# Side-chain substitutions in a nanobody against an ADF-H domain-containing protein

The target is an ADF-H domain-containing protein from Pentapetalae.

Target sequence: MANAVSGMAVHDECKLKFVELKAKRNYRFIIFKIEDQEVVVERLGNPDETYEEFTESLPANECRYAVYDFDFITDENCQKSKIFFIAWSPDTSKVRSKMVYASSKDRFKRELDGIQVELQATDPSEMSLDIIKGRAL

Starting nanobody (VHH), numbered sequentially along the chain: QVQLVESGGGLVQAGGSLRLSCAASGFTRPILIMYWYRQAPGKEREWVAAIDIDEEEREYADSVKGRFTISRDNAKNTVYLQMNSLKPEDTAVYYCYVDRISAYWGQGTQVTVSA

Folding the sequences together gives this model.
């Protein structure tokens, strides 16, 4: 019998670090993990880390959530930034993990006030810079 | 072109039953997990149920557990939601969802449960 999945609890550090990212811009990204039935911070990305370093930090066979503070230039040559929420769910990850991350996503996003764009990805090619920029517009 | 088409919604009295269907087409790879979500007017979308390709893992939101049953027919690339003991709180637009690059959602099917 499958256990009910009503959304995992969110560790307080997740909100605190997200507020720091949003207000102080002291992290380029945050990677979150579900551990012991709770969403926790796994990794804080320094502002000088590249997008490639971020995507390489996502495990090939495990699910994660992430937020990424993306700077870009619009087609009208305006500098902008947007905070992305990325749901990383590789095809090779465990089925139950994919279901748990999918079912917990909306509750977790509600804890992170200020997400502007949401992206779902199953491999790095699905979150290329072209895709990210296209979604930012 | 990818399509998700939901059907089977309607008006039903509390305590009644409905069976929803969602046919998926245009996917080039097997659909590993198919999901049902719902959205009531003025509320956030919420997850309802999920089923994997082998039908060995089935998961349900607490609010529907014991009343709803998810199933799928891989030959038809179709997922079903059998909804029993319906309550007015189940009134919503029901969407099927497939987890790929961008979230693929159907247009939804309205379920209305009268007291």

All structures and binding outcomes here come from a computer model of the interface, and none has been measured.

## Variant 1: Asp52 to Leu

The binder's Asp52, in CDR2, rests against the target's Val95. With Leu in its place, predicted affinity is far lower, and no reliable binding pose emerges. Leucine looks like a natural partner for valine, but the aspartate's small size or polarity may matter more to the loop. The starting design remains the running best.

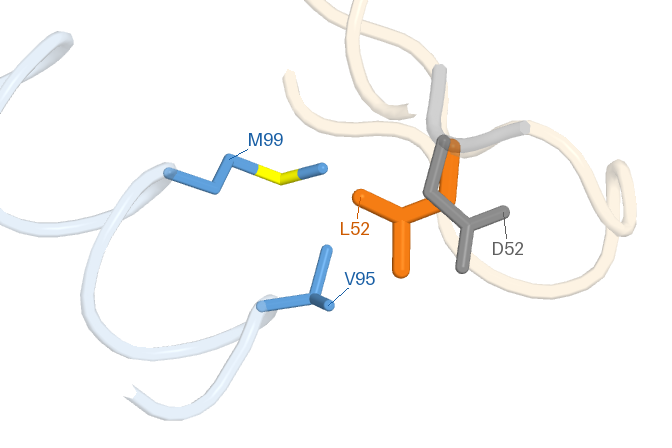
Asp52 to Leu beside target Val95 and Met99, with the old side chain gray, the new one orange and target residues blue. Each close-up shows one of several predicted models, with close polar atoms joined by dashes; only those that persist from model to model count as bonds in the text.

## Variant 2: Tyr35 to Pro

Proline replaces Tyr35, a CDR1 residue that lies against Ala102 in a target helix. The predicted effect is strongly negative, and the nanobody can no longer be placed with confidence. Proline removes both the aromatic surface and a backbone NH, so it probably costs packing and may distort the local fold.

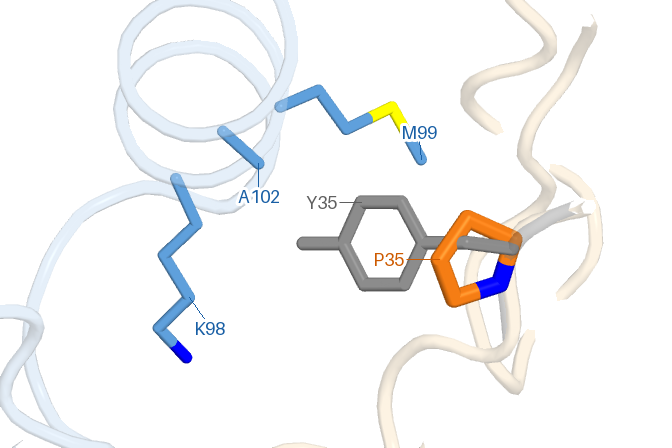
Tyr35 to Pro, overlaid on the earlier pose, with target Lys98, Met99 and Ala102.

## Variant 3: Arg100 to Tyr

In CDR3, Arg100 forms a salt bridge with Asp91 in a target loop. Substituting Tyr gives much lower predicted affinity and leaves the binding geometry uncertain. A neutral ring cannot replace that charge pairing, which is the likeliest explanation.

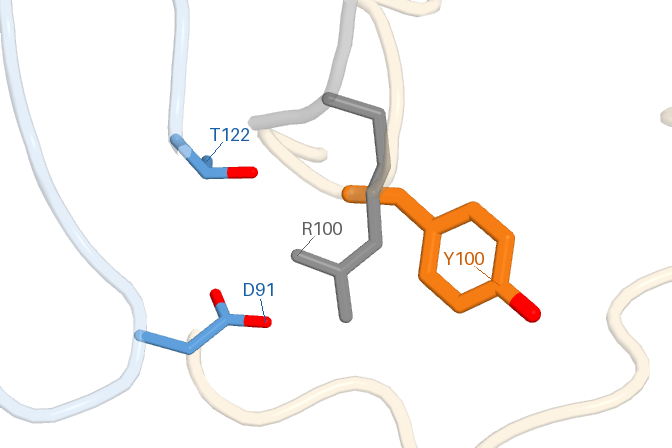
Arg100 to Tyr, superimposed on the earlier pose, near target Asp91 and Thr122.

## Variant 4: Tyr35 to Trp, Ile101 to Thr and Ser102 to Asn

This variant enlarges the binder's Tyr35, over target Ala102, to Trp. In CDR3, Thr replaces Ile101, which leans on target Glu126, and Asn replaces Ser102, which grazes target Gln120 and Arg135.

Together they have a large negative predicted effect, with no dependable pose to inspect. Tryptophan may be too bulky against the helix, but its effect cannot be separated from the CDR3 changes.

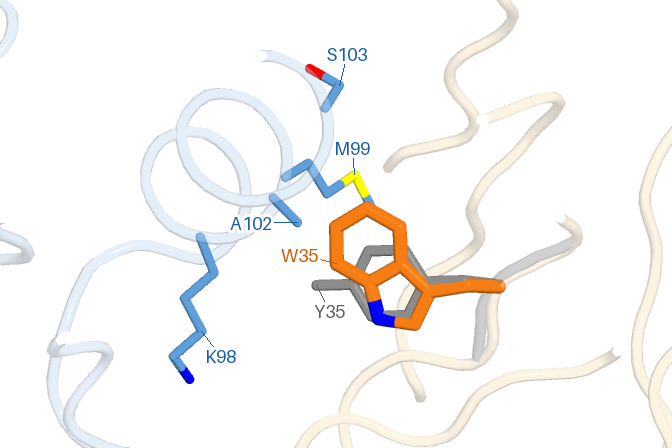
Tyr35 to Trp, overlaid on the earlier pose, with target Lys98, Met99, Ala102 and Ser103.

## Variant 5: Asp52 to Leu, Glu57 to Leu and Ile101 to Gly

Two acidic CDR2 residues become Leu: Asp52, next to target Val95, and Glu57, which touches target Val95 and Met99 and pairs with Arg96. The binder's Ile101, against target Glu126, becomes Gly.

Predicted affinity is far lower, and the complex is poorly defined. Asp52 to Leu does similar damage alone, so this says little about the other substitutions except that they do not rescue it.

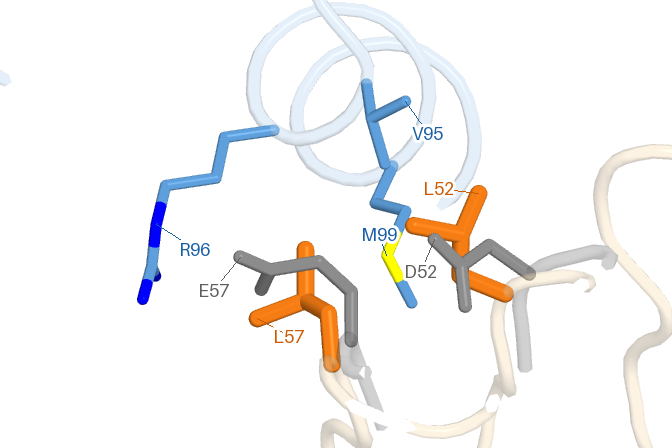
Glu57 to Leu and Asp52 to Leu, facing target Val95, Arg96 and Met99.

## Variant 6: Ala50 to Phe

Ala50 in CDR2 sits against the target's Met99, and here it grows to Phe. The predicted effect is sharply negative, with no convincing docking arrangement. Aromatic rings often pack well with methionine, but where a methyl group already makes contact, there is probably no room for one.

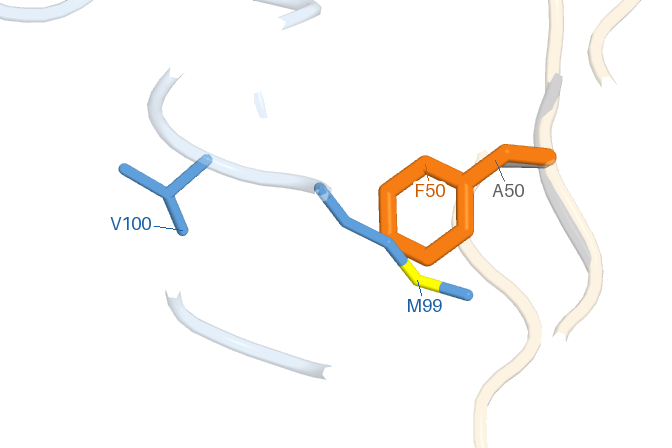
Ala50 to Phe, placed on the earlier pose, beside target Met99 and Val100.

## Variant 7: Tyr97 to Ser

Serine replaces Tyr97, a CDR3 residue that only brushes target Lys105 and Gln120. Predicted affinity is essentially unchanged, and the substitution is not carried forward.

Ser97 makes no consistent target contact. Elsewhere, binder Ile101 loses its packing against target Glu126, and binder Asp99 comes close to the similarly charged target Asp91. The tyrosine ring apparently contributes little in this pose.

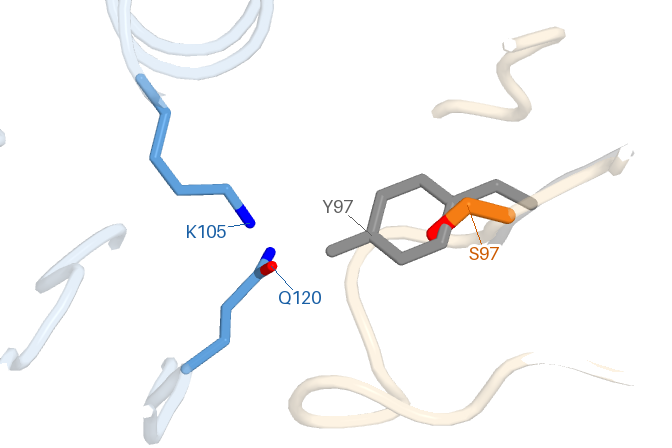
Tyr97 to Ser, with target Lys105 and Gln120.

## Variant 8: Leu32 to Gly

Leu32 in CDR1 contacts the target's Asp91. Removing its side chain with Gly makes predicted affinity much lower, and the model settles on no clear pose. Lost packing and a floppier CDR1 are both plausible causes.

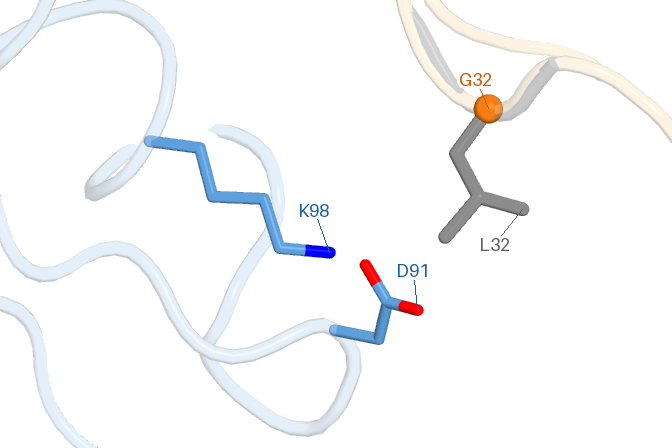
Leu32 to Gly, overlaid on the earlier pose, near target Asp91 and Lys98.

## Variant 9: Asp52 to Asn, Tyr97 to Leu and Ile101 to Leu

The binder's Asp52, beside target Val95, becomes neutral Asn. Leu replaces both Tyr97, in light contact with target Lys105 and Gln120, and Ile101, against target Glu126.

The combined predicted effect is strongly negative, and the new contacts cannot be assigned reliably. A need for aspartate at position 52 would fit this and the earlier results, although either new leucine could also be responsible.

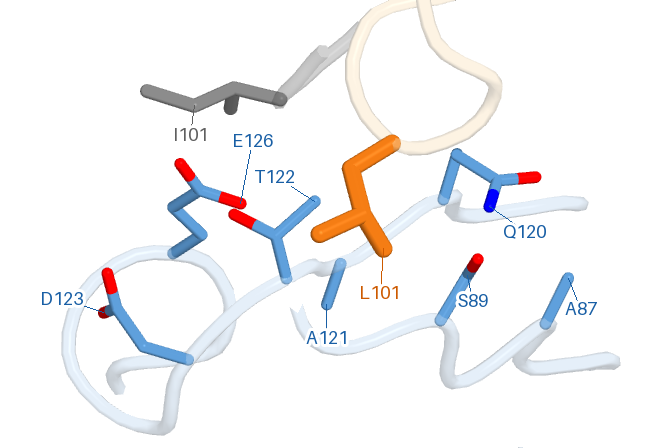
Ile101 to Leu, superimposed on the earlier pose, among target residues including Ser89, Gln120, Thr122 and Glu126.

## Variant 10: Tyr35 to Glu, Asp99 to Thr and Arg100 to His

Here binder Tyr35, over target Ala102, becomes Glu. In CDR3, Thr replaces Asp99, which hydrogen bonds to target Gln120, and His replaces Arg100, the partner of target Asp91.

Predicted affinity ends up far lower, without a trustworthy pose. Burying glutamate against alanine should be costly, and histidine is shorter than arginine and mostly neutral, but no single cause is isolated.

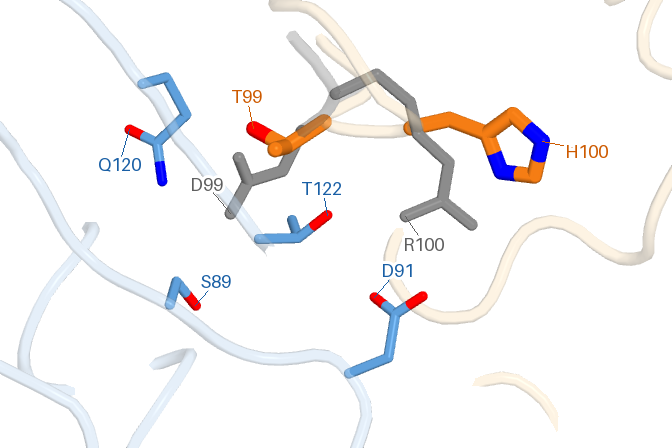
Asp99 to Thr and Arg100 to His, placed on the earlier pose, with target Ser89, Asp91, Gln120 and Thr122.

## Variant 11: Ile33 to Leu, Ile51 to Leu and Arg100 to His

Ile33 in CDR1 nestles against target Val95, Lys98 and Met99, while Ile51 in CDR2 hardly reaches Met99. Both become Leu, and binder Arg100, paired with target Asp91, becomes His.

The predicted effect is heavily negative, and the binding mode is unresolved. Losing the arginine salt bridge is again a reasonable suspect, though altered branching at position 33 could also spoil the fit.

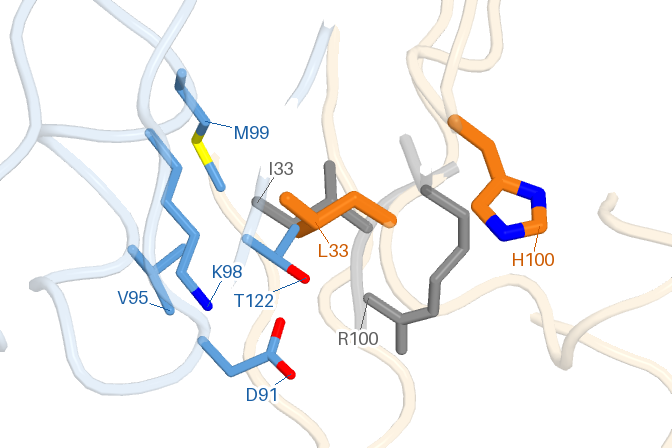
Ile33 to Leu and Arg100 to His, with target Asp91, Val95, Lys98, Met99 and Thr122.

## Variant 12: Glu57 to Arg

This substitution reverses the charge of CDR2's Glu57, which lies across target Val95 and Met99 and forms a salt bridge with Arg96. Predicted affinity is much lower, and no well-defined complex results. An attraction to target Arg96 probably turns into repulsion.

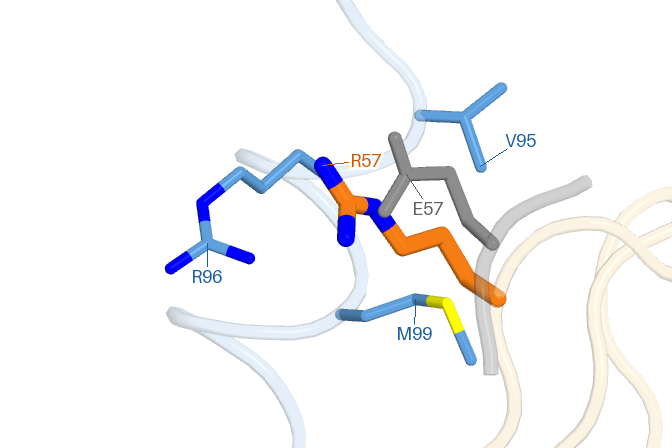
Glu57 to Arg, facing target Val95, Arg96 and Met99.

## Variant 13: Ile101 to Pro

Proline replaces Ile101, the CDR3 residue resting on target Glu126. The predicted effect is positive, and this variant becomes the running best.

Pro101 itself only skims target Gln120, Thr122 and Glu126, but its neighbors gain hydrogen bonds. Binder Asp99 makes a backbone hydrogen bond with target Gln120, and binder Arg100 engages the side chain and backbone of target Ser89. Proline may hold CDR3 in a shape that favors these bonds, outweighing the lost contacts of binder Leu32 with target Asp91 and binder Ile33 with target Val95.

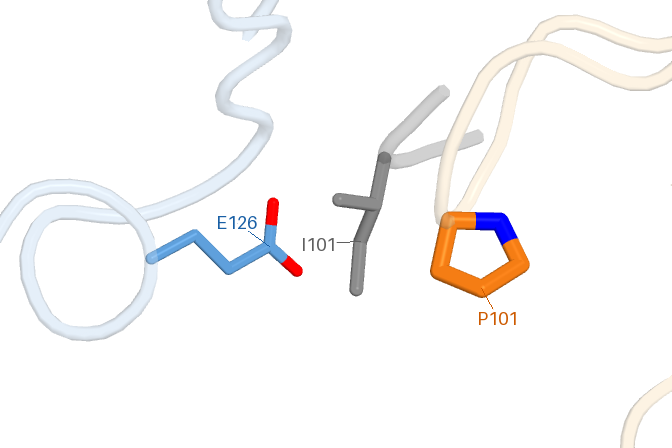
Ile101 to Pro near target Glu126, with the old binder overlaid on the new pose.

## Variant 14: Asp99 to Glu, Ser102 to Arg and Ala103 to Leu

With Pro101 in place, three nearby CDR3 residues change. Asp99, which has the backbone hydrogen bond with target Gln120, becomes Glu. Ser102, just touching that glutamine, becomes Arg, and Ala103, with no stable contact, becomes Leu. Predicted affinity is higher, so all three join the running best.

Glu99 forms a salt bridge with target Lys98, hydrogen bonds to Ser89 and lies against Lys98 and Thr122. Arg102 pairs with target Asp123. Leu103 covers target Gln120 and Glu126 and makes a backbone hydrogen bond with the latter. The longer side chains seem to reach partners the shorter ones miss, though none can be credited individually.

The pose also shifts, bringing binder Leu32 and Ile33 onto target Val95. In the framework, Tyr37 loses its hydrogen bond to target Ala102, Glu44 loses its salt bridge with target Arg110, and Glu46 approaches the like charge of target Asp106.

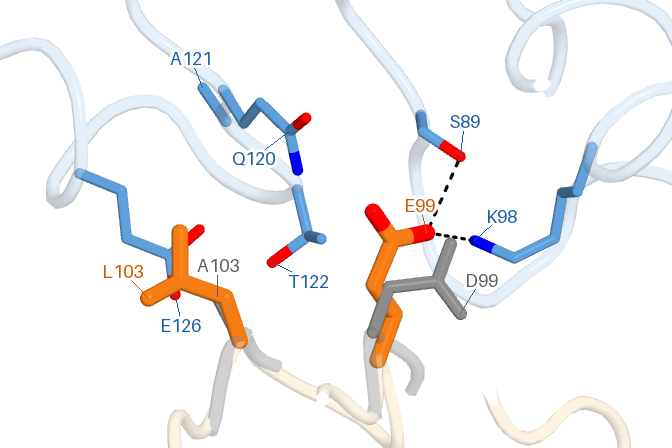
Asp99 to Glu and Ala103 to Leu near target Ser89, Lys98, Gln120, Thr122 and Glu126, with the old binder overlaid on the new pose.

## Variant 15: Pro101 to Arg

In the shifted pose, the binder's Pro101 sits against target Asp91. Changing it to Arg has a large negative predicted effect, so proline stays.

Arg101 makes a backbone hydrogen bond with Asp91 but no salt bridge, and binder Tyr97 loses a hydrogen bond to target Gln120. Proline's control of loop shape is probably worth more here than an added positive charge.

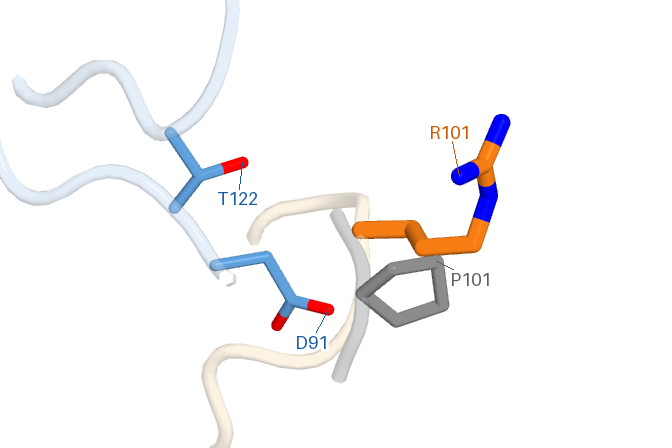
Pro101 to Arg, with target Asp91 and Thr122.

## Variant 16: Ile51 to Met

Methionine replaces Ile51, the CDR2 residue in marginal contact with target Met99. Predicted affinity comes out higher, making this the running best.

Met51 is just as peripheral, so its own contacts do not explain the gain. Nearby, binder Asp52 gains packing against target Val95 and binder Glu59 against target Met99, while binder Glu57 loses its packing with target Arg96 and Met99. An unbranched side chain may let CDR2 settle differently along the helix.

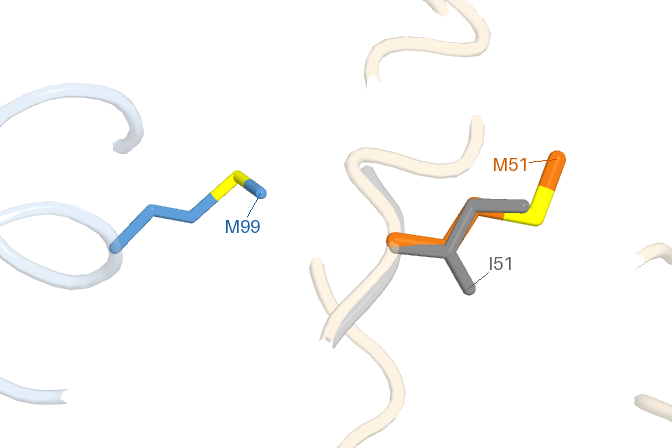
Ile51 to Met beside target Met99.

## Variant 17: Pro101 to Leu

The binder's Pro101 now touches target Asp91 and makes a backbone hydrogen bond with target Thr122. With Leu there, predicted affinity is far lower, and the substitution is dropped.

Leu101 has no lasting target contact, and binder Leu32 comes away from target Val95. Framework Glu44 and Glu46 move clear of acidic target residues, but that evidently does not compensate. As with arginine, losing proline's backbone constraint is the likely problem.

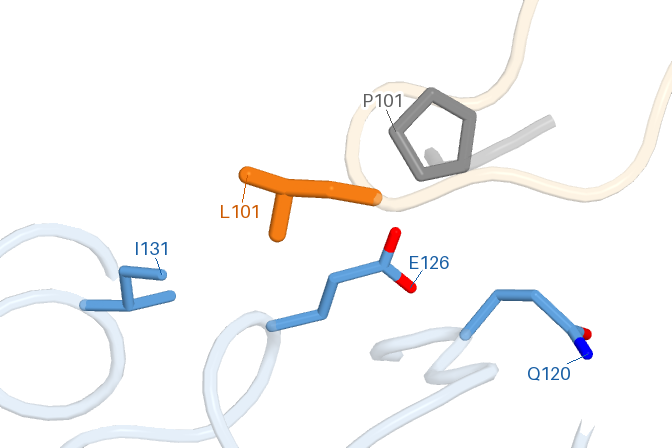
Pro101 to Leu near target Gln120, Glu126 and Ile131, with the old binder overlaid on the new pose.

## The resulting design and what the target favors

The best design overall is variant 16, with far higher predicted affinity than the start and a confidently modelled interface. It carries Ile51 to Met, Asp99 to Glu, Ile101 to Pro, Ser102 to Arg and Ala103 to Leu.

Final sequence: QVQLVESGGGLVQAGGSLRLSCAASGFTRPILIMYWYRQAPGKEREWVAAMDIDEEEREYADSVKGRFTISRDNAKNTVYLQMNSLKPEDTAVYYCYVERPRLYWGQGTQVTVSA

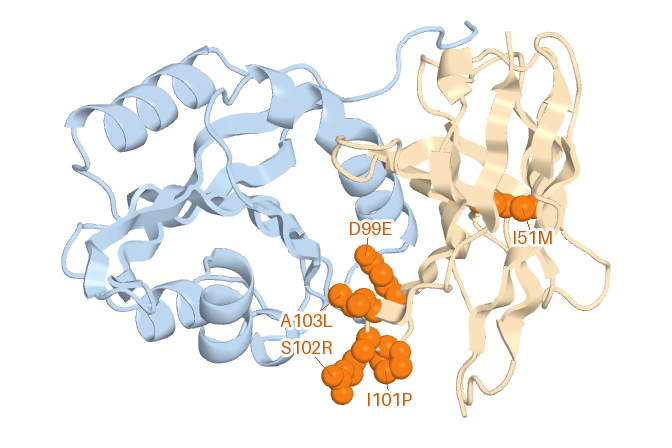
The final complex, with the target pale blue, the binder pale orange and side chains that differ from the start as orange spheres.

The predictions favor a close hydrophobic fit along the target helix bearing Val95, Met99 and Ala102, supplied by binder Leu32, Ile33, Tyr35 and Trp47. Beside these, they favor a small residue at position 50, Met at 51 and Asp at 52.

Around that patch, the modelled interface relies on complementary charges. Binder Glu59 and Glu99 meet target Arg96 and Lys98, binder Arg29 and Arg100 meet target Asp91, and binder Arg102 meets target Asp123. CDR3 does best with Pro101, probably for its shape, while Leu103 adds packing against target Gln120 and Glu126.

In the backgrounds tried, the predictions argue against Gly at binder position 32, Pro at 35, a bulky ring at 50, Leu at 52, a positive charge at 57, giving up Arg100, and exchanging Pro101 for Arg or Leu.